Variants of a minibinder against a Liberibacter lysozyme

The target was a lysozyme from Candidatus Liberibacter solanacearum, or possibly one domain of it. The binding site lay almost entirely on helices and mixed hydrophobic patches with several acidic side chains.

Target sequence: MAITEQQADDLLKRDISKCLSQVFTVSPILIHAGENRISAIGDFVFNLGIGRYRASTLRKCVDAEDWKSASHECKRWVFAGGKKLKGLVARREIEAELLLEN

Starting binder, 88 residues: SRTPAEEKLARRLLKEIAKDMKELQKARKKLEAAKGDAKKMHKYLKQIIRLTWSIVAKYVAIGMLEPPEPKTIIKMIDKAVGELTELQ

Here is the predicted structure of the unmutated complex.
Amino acid sequence: MAITEQQADDLLKRDISKCLSQVFTVSPILIHAGENRISAIGDFVFNLGIGRYRASTLRKCVDAEDWKSASHECKRWVFAGGKKLKGLVARREIEAELLLEN
Amino acid sequence: SRTPAEEKLARRLLKEIAKDMKELQKARKKLEAAKGDAKKMHKYLKQIIRLTWSIVAKYVAIGMLEPPEPKTIIKMIDKAVGELTELQ
């Protein structure tokens, strides 16, 4: 094994904090958007990466505070390797609900 | 070094984090008890995701980079998403 369980845990802690810091850098409006919306985008970016979020229509909707459109755009992100994955669908649905619950 | 106002904010946020951690523990127990019930699993998984990122956001705001128990919570979220997917 290339890393220990403690080393993996330490990397995960840094990834989580870095993820949300990157989100606030890309979309500063989220700082004041409420816990539900912050959580939705934090979870999205942790799951799919900051690069995809930065380049996305979702990011544009978030920056415009268009939460209905953001929710719809979020639900589109359900493919990996050209396949629709049920795990992505389930996770996007939770995130999309959180975007609307403020 | 923090100003007195920053110290007051940090203390308030730490109290909120402690409250959120207690709610997270309750939601984790509810999610485990809801195994096999897709509707309840969805509900409690949503609460867990919200609480997790709310805690992280508060740690970021006060300059702390080590949220407690992140590995366990992330593993639980990934497992629960998988189980929910299998029921649907």

All structures and effects on binding described here came from computational prediction, not from experiment.

The binder met the target through its second and third helices. On helix 2, W53 and V56 lay against target I16 and L20, while H42, L45, K46 and I49 gathered around target I94, and R50, S54 and K58 faced target E35. Helix 3 ran from target L12 and K13, past F46, to K86 and G87.

1. H42R/W53Y/I77Y yielded a binder predicted to grip the target far less firmly than the starting design, which remained the running best. On helix 2, R42 formed salt bridges with target E93 and E97 but gave up the histidine's contact with I94. Y53 kept the hydrogen bond to target D43 but no longer reached F46. On helix 3, Y77 added a hydrogen bond to the same aspartate. Lost hydrophobic contact may have outweighed the polar gains, though no single replacement could be blamed.

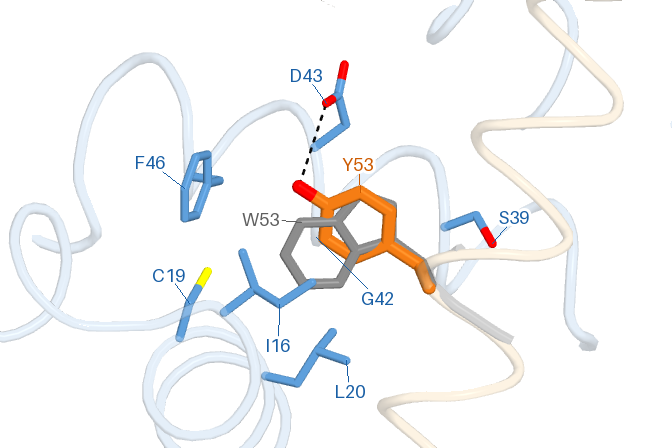
W53Y, with the old side chain in gray, the new one in orange, and target residues including I16, L20, D43 and F46 in blue. Throughout, dashed lines are the polar contacts of just the one model drawn; the description keeps to bonds found in a majority of the models.

2. Carrying K46V/A57G/L84V, the modelled complex appeared less stable than the running best, and the candidate was dropped. On helix 2, V46 still rested against target I94 and L98 but lacked the lysine's salt bridges to E97 and E101. Binder positions 57 and 84 lost some already faint contacts. The missing salt bridges were a plausible cause, but so was a glycine within helix 2, since glycine tends to destabilize helices.

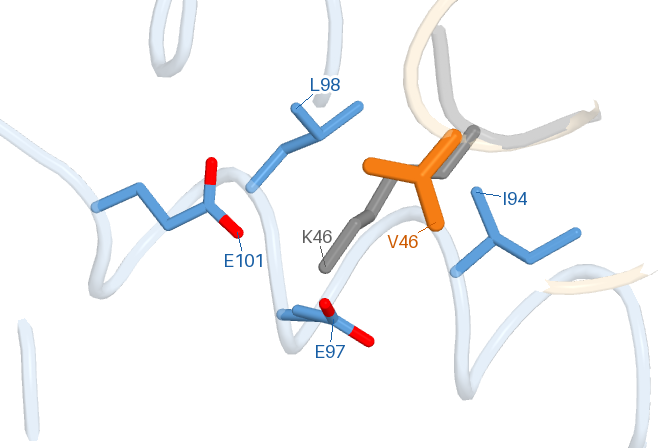
K46V beside target I94, E97, L98 and E101.

3. The S54A variant was predicted to engage the target about as strongly as the running best, and was not kept. Alanine stayed against target E35 but could not make the serine's hydrogen bond. That bond seemed to add little, perhaps because binder R50 and K58, on neighboring turns of helix 2, already paired with the glutamate.

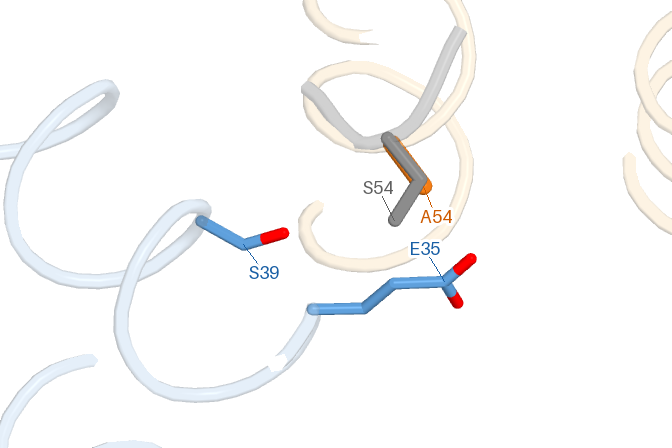
S54A beside target E35 and S39.

4. For W53H, the computed change in binding was a large decrease, so tryptophan stayed. The indole had spanned target I16, L20, S39, G42, D43 and F46 and donated a hydrogen bond to D43. The smaller histidine reached only S39, G42 and D43, without that bond, and binder S54 also lost its hydrogen bond to target E35. This single replacement suggested that the pocket needed a ring large enough to cover its hydrophobic side.

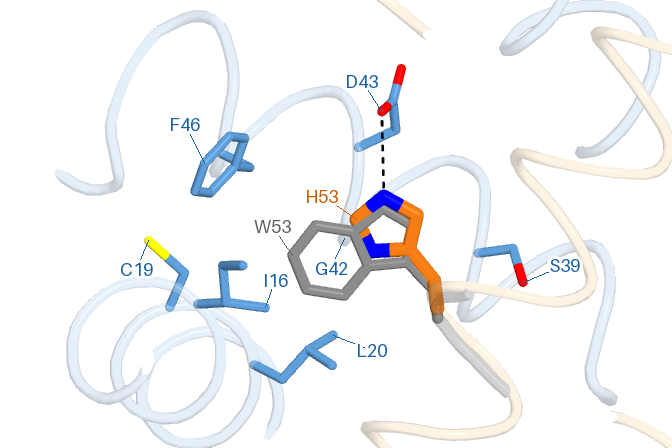
W53H among target I16, L20, S39, G42, D43 and F46.

5. T85G was probably a better binder, by the prediction, and became the running best. Near the end of helix 3, threonine had sat against target K86 and G87 and hydrogen-bonded to the K86 backbone. Glycine only grazed these residues, but binder V81 now met target R91 and binder L84 met target A90. Removing the branched side chain may have let the helix settle more snugly.

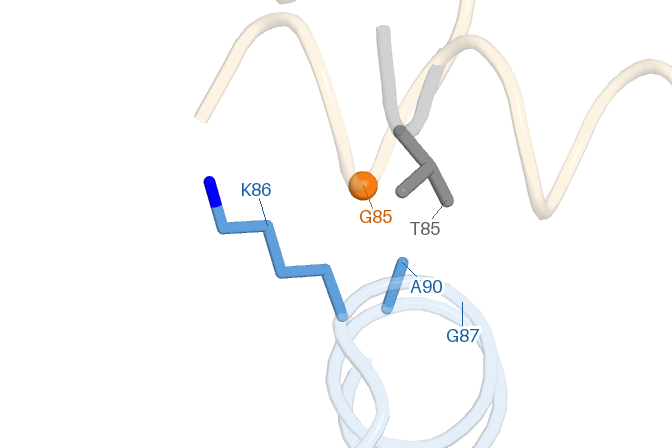
T85G beside target K86, G87 and A90.

6. K71D gave a binder expected to hold the target about as firmly as the running best, and was set aside. The lysine, early in helix 3, had leaned on target L12, whereas aspartate found no consistent partner. Elsewhere, binder D20 no longer sat close to the like-charged target E35. Tolerance of a charge reversal suggested that the lysine contributed little.

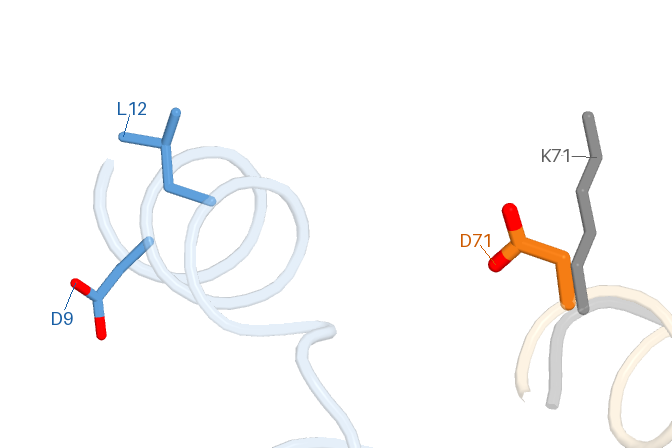
K71D with target D9 and L12.

7. With P67N, the predicted complex looked far less stable than the running best, so proline was retained. This residue, in the loop between helices 2 and 3, had only brushed target K13, and asparagine made no lasting contact. Farther off, however, binder W53 lost its hydrogen bond to target D43, and binder P70 came away from target I16. The rigid proline probably acted indirectly, holding the loop in a shape that positioned both helices.

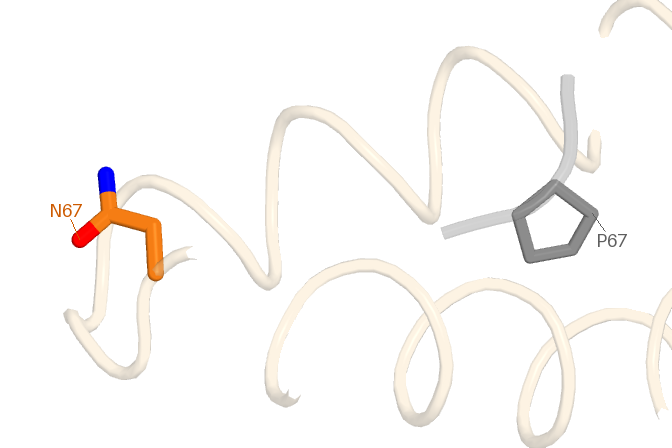
P67N, with the old binder laid onto the new pose and no target residue near enough to be drawn.

8. The G82D variant bound about as strongly as the running best in the model and was not carried forward. Glycine and aspartate alike merely skimmed target G87 from helix 3, while binder P67 gained contact with target K13. There was apparently room for the carboxylate but no partner to reward it.

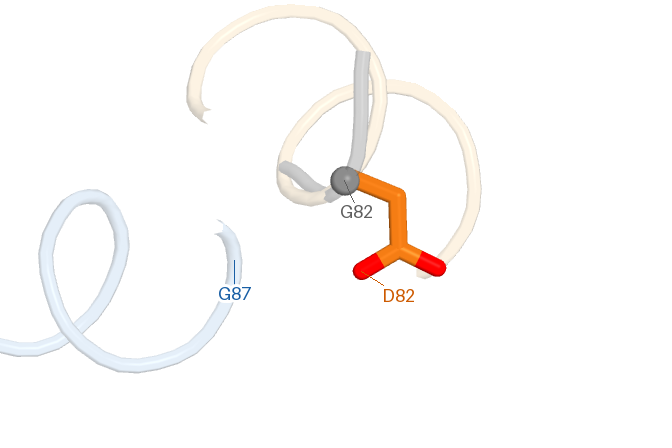
G82D near target G87.

9. For K71Y, predicted binding was essentially unchanged, and the running best stood. Tyrosine lay against target D9 as well as L12, which the lysine had contacted, while binder V81 lost touch with target G87. An aromatic ring thus did no better here than either charge, as might be expected at the rim of an interface.

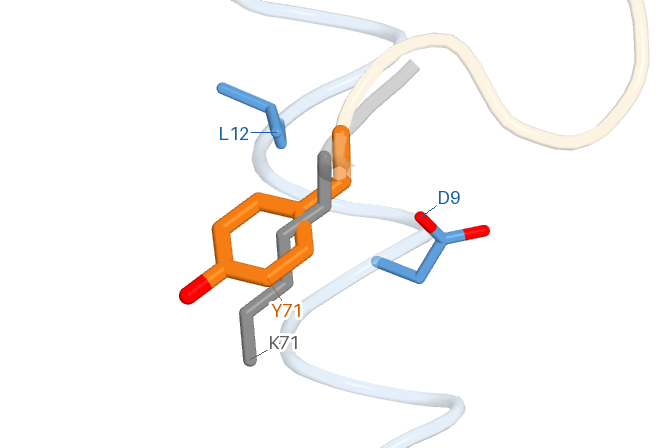
K71Y with target D9 and L12.

10. H42F was computed to be a probably neutral change, and histidine stayed. Phenylalanine preserved the contacts with target I94 and E97 and added E93, but gave up the hydrogen bond to E97. Either the added contact offset that loss, or a ring against this patch mattered more than its polarity.

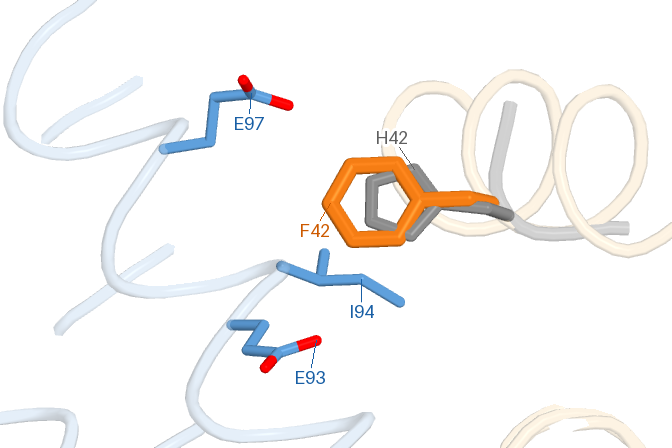
H42F beside target E93, I94 and E97.

11. D78A produced a binder predicted to grip about as firmly as the running best, and was not adopted. Alanine removed the salt bridge from helix 3 to target R91, while another appeared between binder K71 and target D9. The two may have balanced, or the original pair may have been worth little, as is common for charges exposed to water.

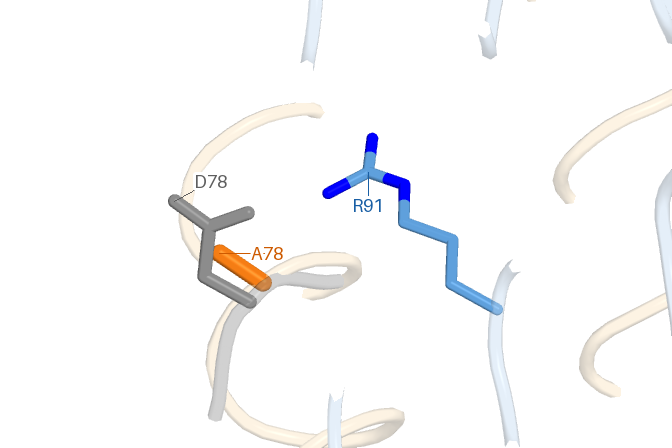
D78A beside target R91.

12. Carrying W53Y/A57Y/E86Q, the modelled complex appeared less stable than the running best, and none of the replacements was kept. Y53 again preserved the hydrogen bond to target D43, but lost the tryptophan's contacts with C19 and F46. One turn along, Y57 lay against target F24 and I38, where alanine had made little contact. Binder position 86 remained at the fringe of target K86. A poorly filled pocket at binder position 53 would fit the earlier results, although the effect of Y57 could not be separated.

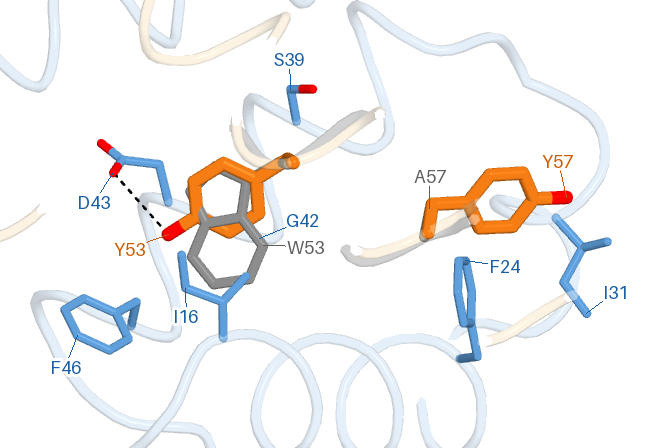
W53Y and A57Y with target residues including I16, F24, D43 and F46.

13. The Q88I variant was expected to engage the target about as strongly as the running best, so glutamine remained. Isoleucine at the binder's C-terminus turned a glancing approach to target A90 into a fuller contact. Chain ends are often mobile, which may be why this brought no clear gain.

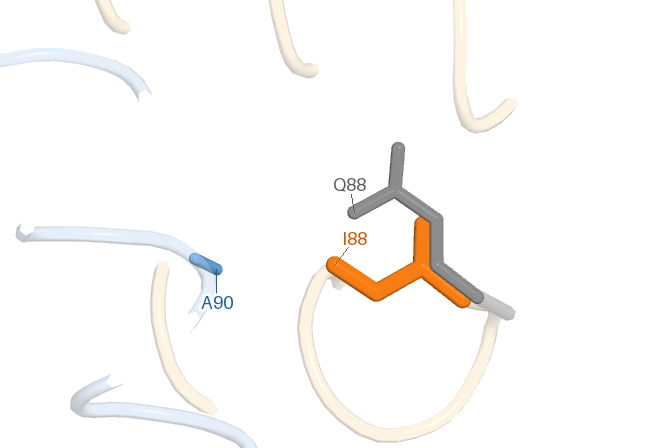
Q88I beside target A90.

14. For L65P, the computed change in binding was an increase, and it joined T85G in the running best. The leucine, in the loop between helices 2 and 3, had no persistent contact with the target. With proline there, the backbone formed a hydrogen bond to target S17, and binder K71 gained a salt bridge to target D9. Proline has no amide hydrogen to donate, so it presumably helped by restricting the loop and presenting its carbonyl to the serine.

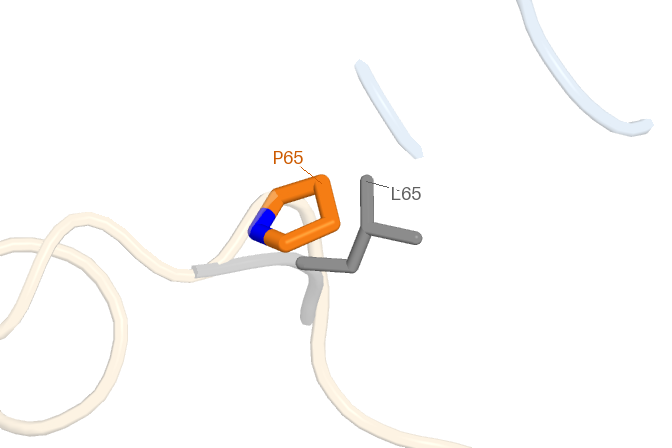
L65P, with no target residue near enough to be drawn.

15. L84E was probably a worse binder, according to the prediction, and was discarded. Leucine on helix 3 had rested on target A90, whereas glutamate only skirted A90 and I94. Binder H42 gained contact with target E93, to no net benefit. The likely problem was a charged group, costly to strip of water, facing a nonpolar patch.

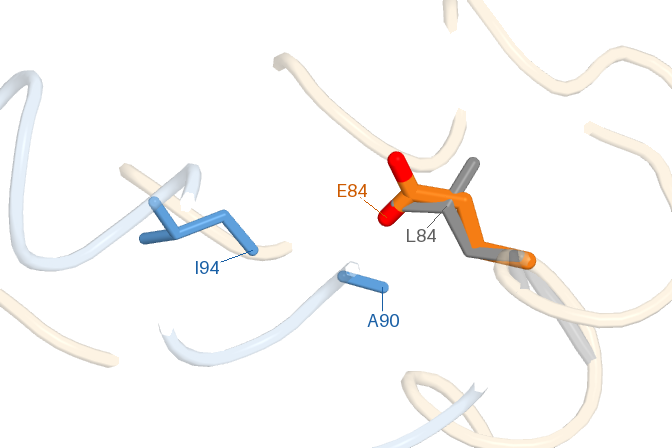
L84E beside target A90 and I94.

16. E66P/P70L/K71D yielded a binder predicted to grip the target more firmly than the running best, and all three replacements were kept. In the loop, E66 had lain against target K13, while P66 met the hydrophobic I16. At the start of helix 3, P70 had contacted target K13 and I16, and K71 had contacted target L12 and paired with D9, but L70 and D71 only grazed I16. The contacts alone therefore did not explain the gain. Since K71D had been neutral in an earlier background, a stiffer loop seated on target I16 was a reasonable guess, but neither E66P nor P70L was tested alone.

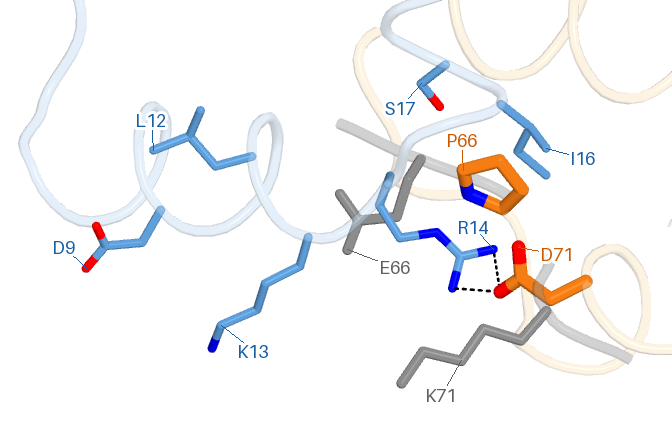
E66P and K71D with target residues including D9, L12, K13 and I16.

The best design overall carried L65P/E66P/P70L/K71D/T85G. It was predicted to bind far better than the start, and its interface was modelled with confidence.

Final binder: SRTPAEEKLARRLLKEIAKDMKELQKARKKLEAAKGDAKKMHKYLKQIIRLTWSIVAKYVAIGMPPPPELDTIIKMIDKAVGELGELQ

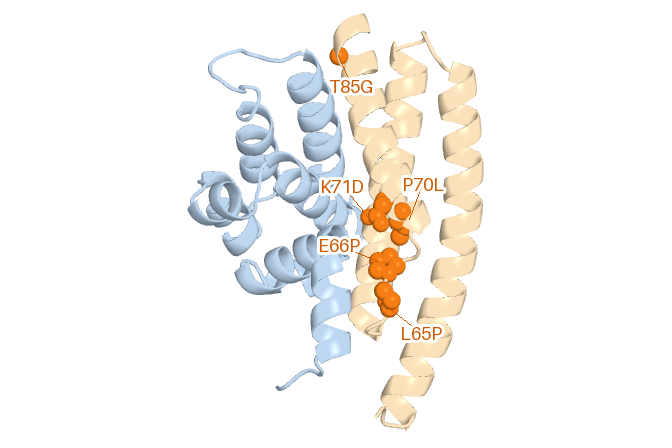
The whole final complex, with the target in pale blue, the binder in pale orange and the side chains that differ from the start as orange spheres.

Against this target, the predictions favored tryptophan at binder position 53, covering target I16, C19, L20 and F46 while hydrogen-bonding to D43. They also favored a proline-rich loop at binder positions 65 to 67, glycine over threonine at 85, and a hydrophobic leucine at 84 against target A90. The best design retained nonpolar I49, V56, I74 and V81 at the interface, with K46 paired to target E97 and E101, and R50 and K58 to target E35, though none of these was tested alone. Single replacements at binder positions 42, 54, 71, 78, 82 and 88 made little predicted difference. The changes to avoid were a smaller ring at 53, loss of the proline at 67, an acidic side chain at 84 and, less certainly, removal of the positive charge at 46.